User: The target is protein adenylyltransferase: MRRDAALKILREHKQELEGRYGVTRLGIFGSVARDEAAEDSDVDVVVEMAPDLFGRASLKEELETILGAKVDLVRYWRRMNHYLKRRIDMEAHYV

The starting antibody Fv, numbered sequentially along each chain (HC and LC): VH: EVKLEESGGGLVQPGRSMKLSCVASGFISSDSAVNWVRQSPEKGLEWIAQIYKEGPDVETYYSDSVKGRFTISRDDSKSSVYLQMKNLRSEDMGIYYCTWLEGLKENWGQGTSVTVSS VL: DVVMTQTPLSLPVSLGDQASISCRSSQSLLSEARINRLHWYLQKPGQSPKLLIHRLSNRASGVPDRFSGSGSGTDFTLKISRVEAEDLGVYFCSQELNGRITFGGGTKLELK

Predicted structure:
Amino acid sequence: MRRDAALKILREHKQELEGRYGVTRLGIFGSVARDEAAEDSDVDVVVEMAPDLFGRASLKEELETILGAKVDLVRYWRRMNHYLKRRIDMEAHYV
Amino acid sequence: EVKLEESGGGLVQPGRSMKLSCVASGFISSDSAVNWVRQSPEKGLEWIAQIYKEGPDVETYYSDSVKGRFTISRDDSKSSVYLQMKNLRSEDMGIYYCTWLEGLKENWGQGTSVTVSS
Amino acid sequence: DVVMTQTPLSLPVSLGDQASISCRSSQSLLSEARINRLHWYLQKPGQSPKLLIHRLSNRASGVPDRFSGSGSGTDFTLKISRVEAEDLGVYFCSQELNGRITFGGGTKLELK
């Protein structure tokens, strides 16, 4: 999936996802964000939201539906794994 | 399907200690919330503690009624969560359930009974 | 702590009736988040509670669509459009705010 296509889809659904899941930030990182993804690559999605395993599982399924691709969903927070946090800080594109 | 089995309950004197176990079968998730909830005729359902895991990160939460006396812990190699209870009181009596949330499914065990009596 | 108050304490019904169970919180569940993290459970006699509805209105897996949850802020409702025998038992609401969980006192759904 192309970076611009992914961002457009997320932007079109952002308000609904904020209301339904309590998301305060929504973005992509990884190969799609670098515009280096193969056609069948997973989409790495980053969100800011409160810890909510029910909500996060539902959000992942909805994102997979609207993007038409497998999604690796990561919650961004201050004390998360430092390697992953640094990667997101360097690569993420937010909508 | 995840099945849960609590154990370690029984009769204990006030002021003593007891350790409860919750063993999950059939699945281990990297992301989960596991709670201890007790039920008594007097207080109904009462949340006690949670151990929350998100990737490598683990956080614990306690109700005010048990903070400082109870400790929740997990051992992923044994698919187990524990509740260490110290300085037990009569108000700690009840059926203790573990709950295990993974994905969109929350499973409850059958409970283990804790009786605090002199 | 947030106190959850359920009404009625007992709800006698005939099979096929519509049933409505109320849960009220002592403070708004919206004050710090846009999402009501209110859940409903059913406990049948001799069994542990089972999740019925999570986050206000989302049915757990295998829960029939005759169950629906609604509400906002401090007032929440569980509705059963057509009561069946397997729906009998005690219903509990619960809330999750600031990492703390509290349960309502329960509503017993029973035959007249």

Reply: All structures and binding effects described here are computed, not measured.

User: Explain what HC p.Glu106Trp with LC p.Arg34His does to binding.

Reply: The pair is predicted to impair it. HC Glu106 only grazes target Phe54, and LC Arg34 has no stable partner. The candidate cannot be placed reliably, so contacts don't explain the loss.

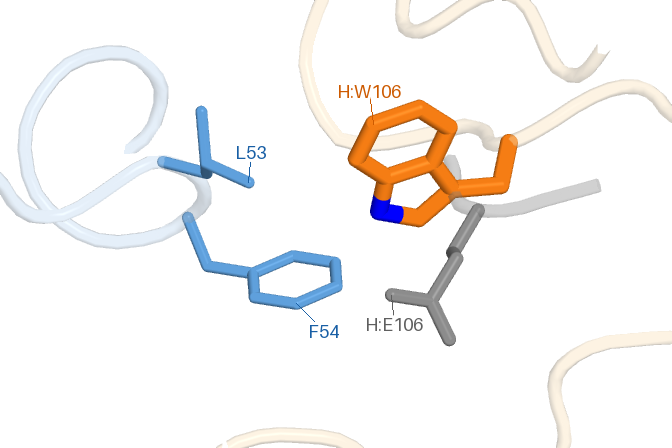
HC p.Glu106Trp near target Leu53 and Phe54, with the old side chain gray, the new orange and the target blue. Only one of the repeated predictions is pictured each time, with dashes for its possible hydrogen bonds; the text follows the consensus of the predictions, so the two can differ.

User: Does HC p.Lys105Met with LC p.His54Leu leave binding better or worse?

Reply: Far worse, by prediction. HC Lys105 has no lasting contact, but LC His54 rests against target Phe54. Losing that ring contact may matter, though the substitutions come together and the new pose is uncertain.

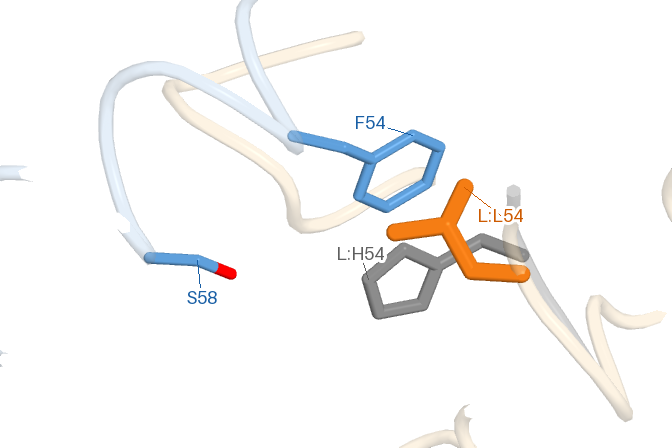
LC p.His54Leu, overlaid on the earlier pose, with target Phe54 and Ser58.

User: Would HC p.Gly103Leu be worth keeping?

Reply: No, predicted binding declines. HC Gly103 in CDR-H3 skims target Leu53, Phe54 and Ala57. Branched leucine might crowd this spot or strain the loop, but no dependable pose confirms that.

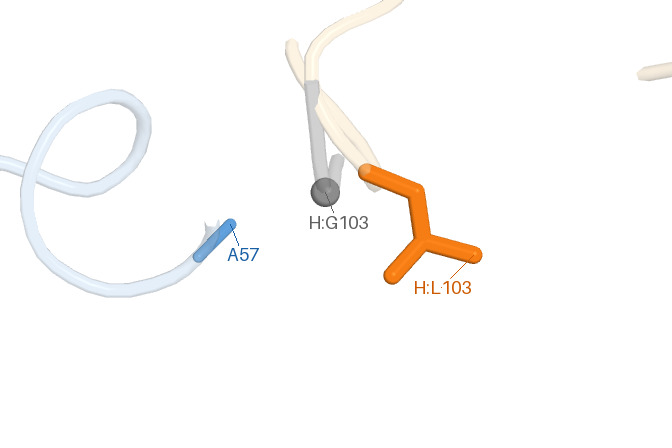
HC p.Gly103Leu, overlaid on the earlier pose, with target Ala57.

User: Should HC p.Gly103Lys with LC p.Arg37Tyr be avoided?

Reply: Not necessarily; the pair is predicted to be neutral and isn't carried forward. HC Lys103 finds no partner, yet shows that glycine isn't essential. LC Tyr37 still leans on target Asp52 but loses arginine's hydrogen bond to the target Pro51 backbone. The pose shifts, and HC Asp31 trades its salt bridge from target Arg56 to Lys60.

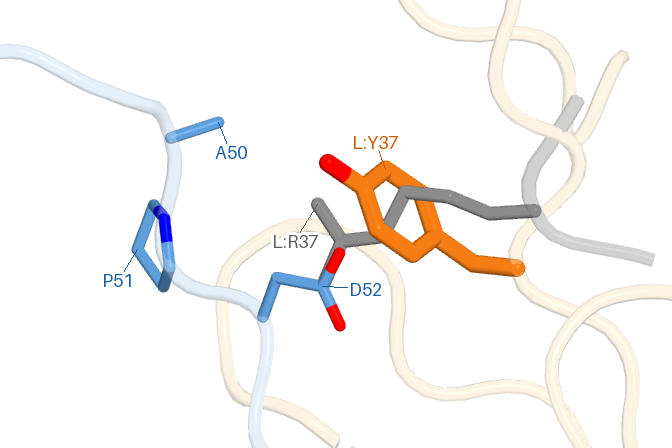
LC p.Arg37Tyr with target Pro51 and Asp52.

User: True or false: HC p.Leu101Ile with LC p.Arg55Ile changes binding very little.

Reply: False; modelled binding deteriorates sharply. HC Leu101 lies against target Leu53 and Phe54, while LC Arg55 contacts target Phe54 and Gly55 and hydrogen-bonds to Ser58. Isoleucine branches nearer the backbone and may fit this patch poorly, but no trustworthy pose emerges.

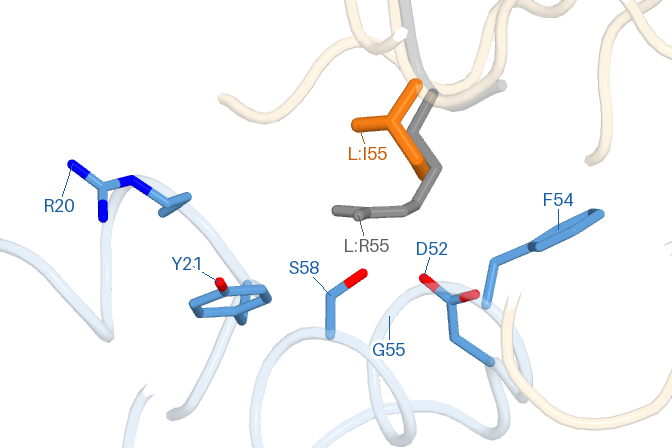
LC p.Arg55Ile, overlaid on the earlier pose, with target Phe54, Gly55 and Ser58.

User: What do HC p.Gly103Asn and LC p.Arg37His do together?

Reply: They weaken predicted binding. Histidine may be too short to reach target Pro51 and Asp52 as LC Arg37 does, and asparagine may disturb CDR-H3. With the pose unresolved, neither can be singled out.

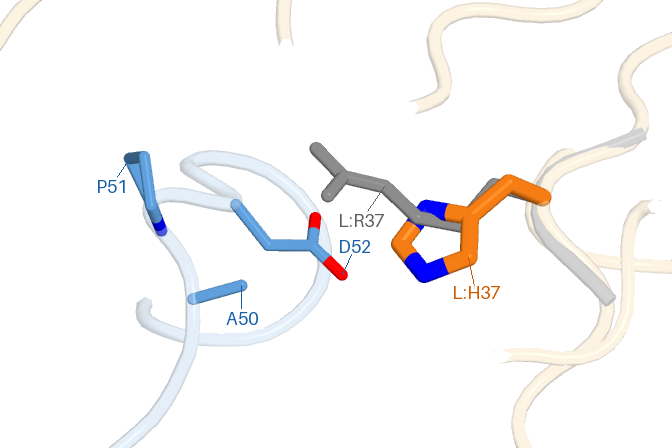
LC p.Arg37His with target Pro51 and Asp52.

User: Is binding better or worse with LC p.Arg55Thr?

Reply: Neither; it is predicted to be about equal, so the starting sequence remains the working design. Threonine merely brushes target Phe54 and gives up the Ser58 hydrogen bond, while LC Ala33 gains contact with target Gly22. The arginine seems dispensable.

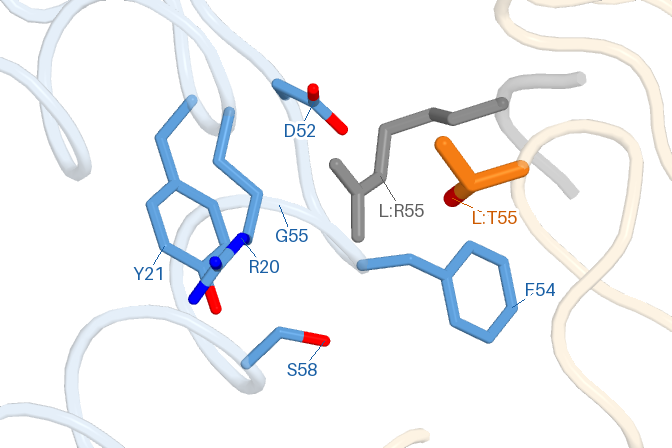
LC p.Arg55Thr with target Phe54, Gly55 and Ser58.

User: Is LC p.Ile35Gln worth adopting?

Reply: Yes, predicted binding improves, and this becomes the working design. LC Ile35 in CDR-L1 has no steady partner, whereas glutamine lies against target Arg20 and hydrogen-bonds to its backbone, which isoleucine's side chain cannot do. That plausibly anchors the loop. The pose also shifts: HC Tyr52 gains a hydrogen bond to target Arg56 as HC Asp31 loses its salt bridge there.

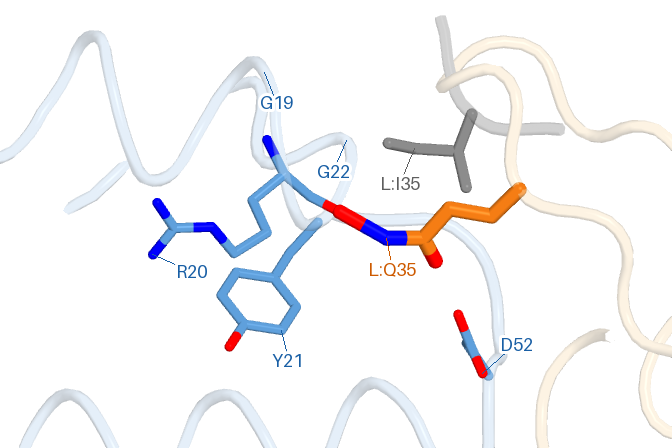
LC p.Ile35Gln with target Gly19, Arg20 and Tyr21.

User: Should HC p.Asp31Glu, HC p.Tyr52Lys and LC p.Arg55Lys be avoided as a set?

Reply: Yes, predicted binding drops steeply. Lysine at HC 52 replaces a partner of target Arg56 with a like charge, and HC 31 stays acidic near target Asp72. LC Arg55's contacts with target Phe54 and Gly55 are also at stake. Repulsion is plausible, but there is no reliable pose to check.

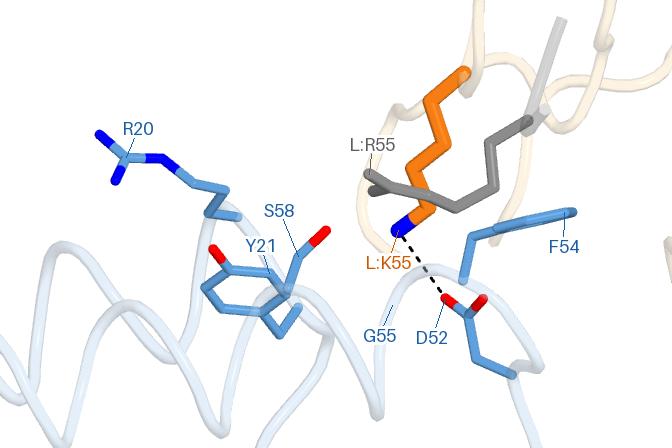
LC p.Arg55Lys with target Phe54 and Gly55.

User: True or false: LC p.Arg37Leu with LC p.Glu96Ser makes little difference.

Reply: False; computed binding deteriorates. LC Leu37 loses the salt bridge to target Asp52 and the hydrogen bond to the Pro51 backbone. LC Ser96 removes a like charge beside target Asp52, but also forfeits glutamate's packing and its hydrogen bond to the target Leu53 backbone.

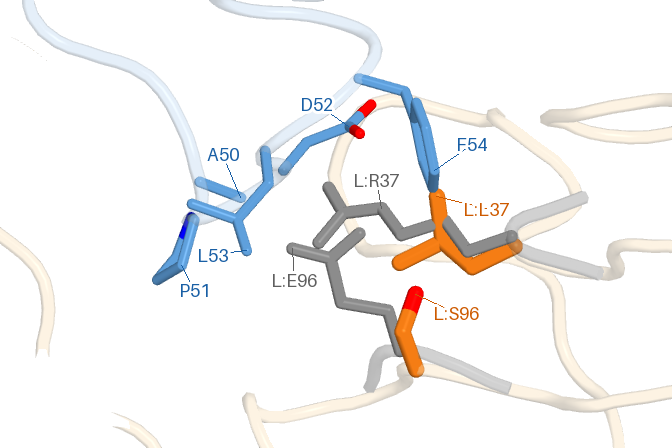
LC p.Arg37Leu and p.Glu96Ser with target Pro51, Asp52 and Leu53.

User: Explain the effect of HC p.Tyr52Leu with HC p.Glu54Ser.

Reply: They greatly enhance predicted binding, and both enter the working design. HC Leu52 still lies against target Arg56, without tyrosine's hydrogen bond. HC Ser54 gives up glutamate's salt bridge to that arginine and its bonds to the target Val74 and Arg75 backbone. HC Asp31 regains its bridge to target Arg56 and contacts Lys60. Smaller side chains may let CDR-H2 settle better, though the contacts don't fully explain the gain.

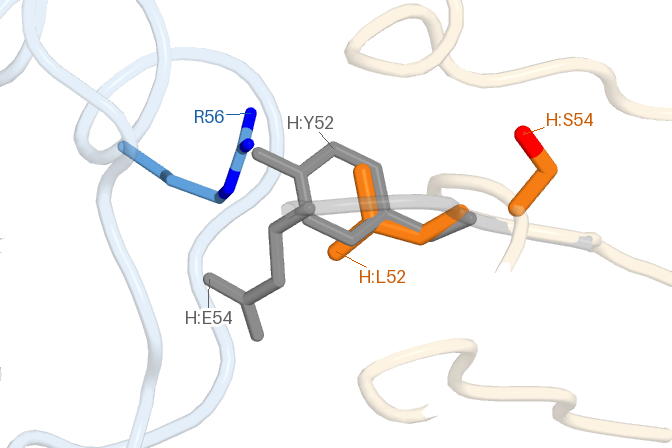
HC p.Tyr52Leu and p.Glu54Ser with target Arg56, the old binder overlaid on the new pose.

User: Do HC p.Gln50Phe, HC p.Pro56Val and LC p.Arg55Thr together bind better or worse than the working design?

Reply: Neither; predicted binding is about equal, and they are left out. HC Phe50 sits more firmly on target Leu53, and HC Val56 keeps proline's contacts with target Asn81 and Leu84. LC Thr55 loosens contact with target Phe54, so gains and losses may cancel.

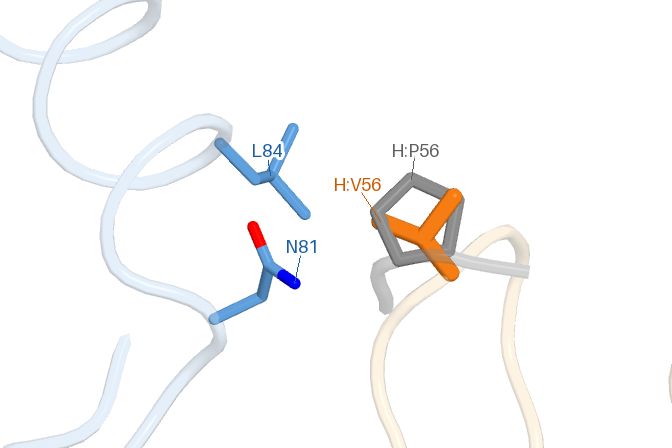
HC p.Pro56Val with target Asn81 and Leu84.

User: Would HC p.Leu52Glu with HC p.Pro56Leu be worth keeping?

Reply: No, predicted binding declines heavily. HC Glu52 forms a salt bridge with target Arg56, but HC Asp31 loses its own. HC Leu56 keeps target Asn81 and loses Leu84. The new bridge may not repay the cost of taking a charge out of water.

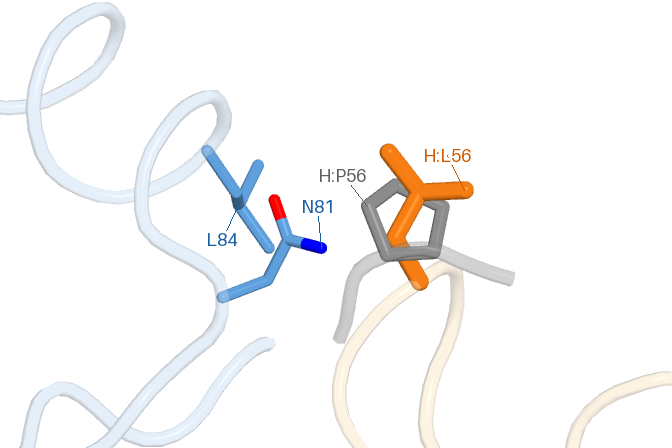
HC p.Pro56Leu with target Asn81 and Leu84.

User: Should LC p.Arg37Leu be avoided on its own?

Reply: Yes, modelled binding drops. Leucine still touches target Asp52 but can neither pair with its charge nor hydrogen-bond to the Pro51 backbone. A purely hydrocarbon side chain seems ill-suited to this polar spot.

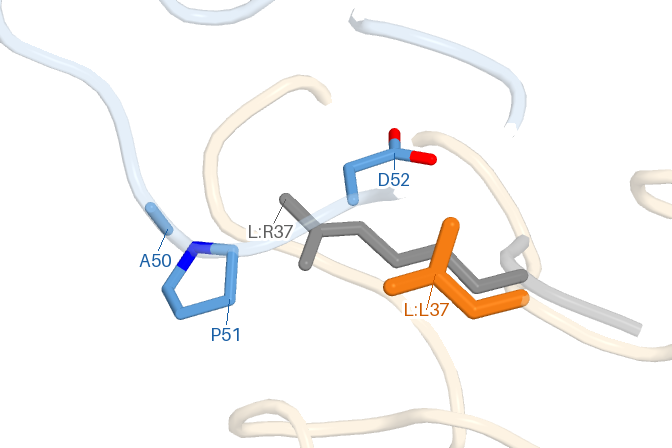
LC p.Arg37Leu with target Pro51 and Asp52.

User: True or false: LC p.His39Phe with LC p.Gly99Ser barely changes binding.

Reply: False; predicted binding deteriorates. LC Phe39 meets target Phe54 as histidine does, and LC Ser99 adds packing on target Pro51. HC Leu104 loses target Ala57, and the salt bridge to target Arg56 passes from HC Asp31 to HC Glu59. These changes offer no clear cause.

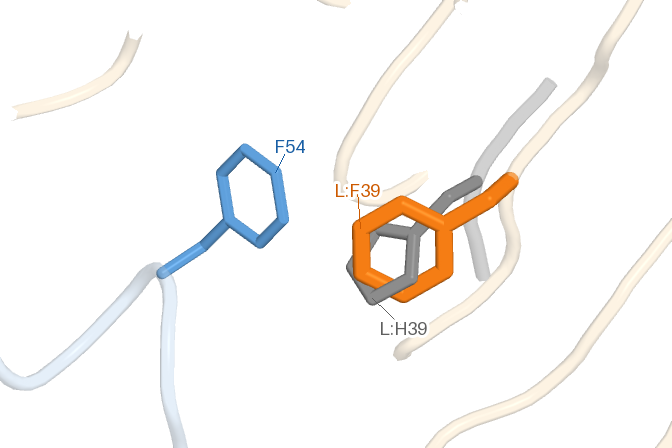
LC p.His39Phe with target Phe54.

User: What does HC p.Glu59Trp do to binding?

Reply: It is predicted to impair binding severely. HC Glu59 forms a salt bridge with target Arg75 and rests on Trp77. Tryptophan removes the charge and adds bulk, and either could explain why no convincing pose remains.

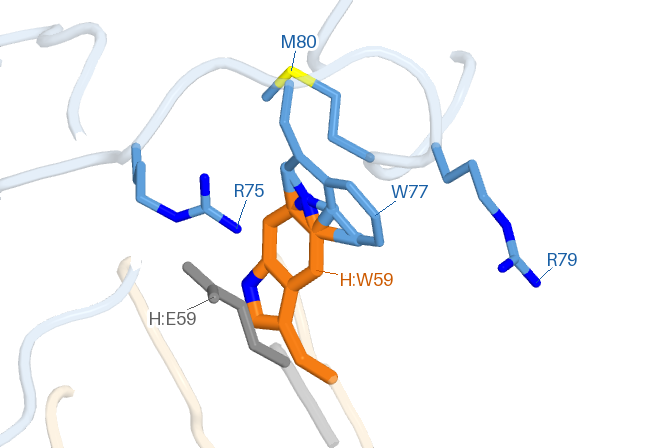
HC p.Glu59Trp with target Arg75 and Trp77.

User: Is binding better or worse with HC p.Leu52Glu, LC p.Ala33Pro and LC p.Arg37Leu?

Reply: Much worse, by prediction. HC Glu52 again bridges to target Arg56 while HC Asp31 lets go. LC Pro33 loses alanine's light touch on target Gly19 through Gly22, and LC Leu37 again sheds arginine's polar bonds. Leucine there is unfavorable alone, so it probably explains part of the loss.

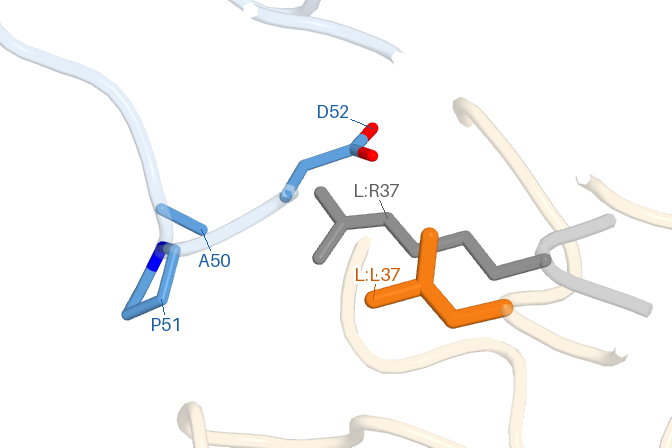
LC p.Arg37Leu with target Pro51 and Asp52.

User: Would HC p.Pro56Leu, LC p.Arg37Gln and LC p.Leu38Ile be worth adopting together?

Reply: Yes, predicted binding improves, and all three are kept. HC Leu56 meets target Tyr83 instead of Asn81 and Leu84. LC Gln37 stays against target Asp52, still polar but without arginine's bonds, and LC 38 makes no steady contact before or after. HC Ser54 now hydrogen-bonds to target Arg56, and HC Asp57 to target Trp77, while HC Asp31 loses its salt bridge. No single substitution can take the credit.

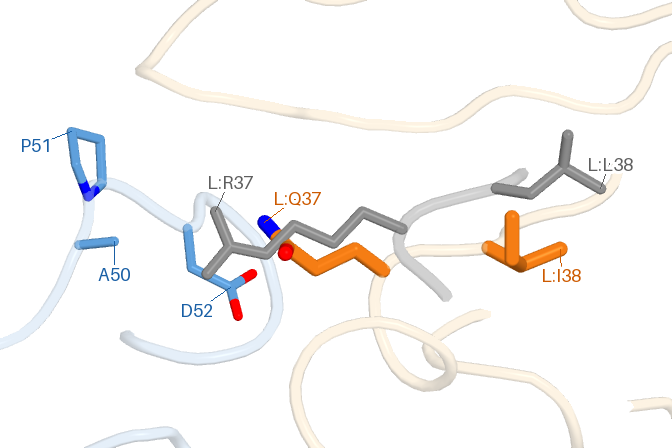
LC p.Arg37Gln and p.Leu38Ile with target Pro51 and Asp52.

User: Which design is best overall?

Reply: That last candidate, predicted to bind far better than the start, with a confidently modelled interface. It carries HC p.Tyr52Leu, p.Glu54Ser and p.Pro56Leu, plus LC p.Ile35Gln, p.Arg37Gln and p.Leu38Ile.

Its sequence: VH: EVKLEESGGGLVQPGRSMKLSCVASGFISSDSAVNWVRQSPEKGLEWIAQILKSGLDVETYYSDSVKGRFTISRDDSKSSVYLQMKNLRSEDMGIYYCTWLEGLKENWGQGTSVTVSS VL: DVVMTQTPLSLPVSLGDQASISCRSSQSLLSEARQNQIHWYLQKPGQSPKLLIHRLSNRASGVPDRFSGSGSGTDFTLKISRVEAEDLGVYFCSQELNGRITFGGGTKLELK

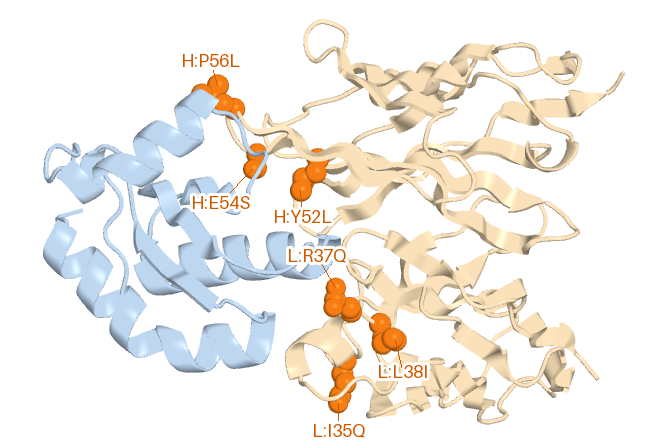
The final complex, target pale blue and binder pale orange, with changed side chains as orange spheres.

User: What does this target want from a binder?

Reply: The predictions favor surrounding target Leu53 and Phe54 with hydrophobic and ring side chains: HC Leu101 and LC His39, Leu51 and His54, with HC Leu104 along the same target helix. Near target Arg56, Arg75 and Trp77, they favor acidic HC Asp57 and Glu59 beside uncharged Leu52 and small, polar Ser54, with HC Leu56 reaching target Tyr83.

In CDR-L1 they favor polar residues: arginine or glutamine at LC 37 beside target Asp52, and glutamine at LC 35, although LC Asn36 makes the final bond to the target Arg20 backbone. LC 55 tolerates threonine.

They disfavor tryptophan at HC 59, leucine at HC 103 or LC 37 and, judging only from combined substitutions, either charge at HC 52.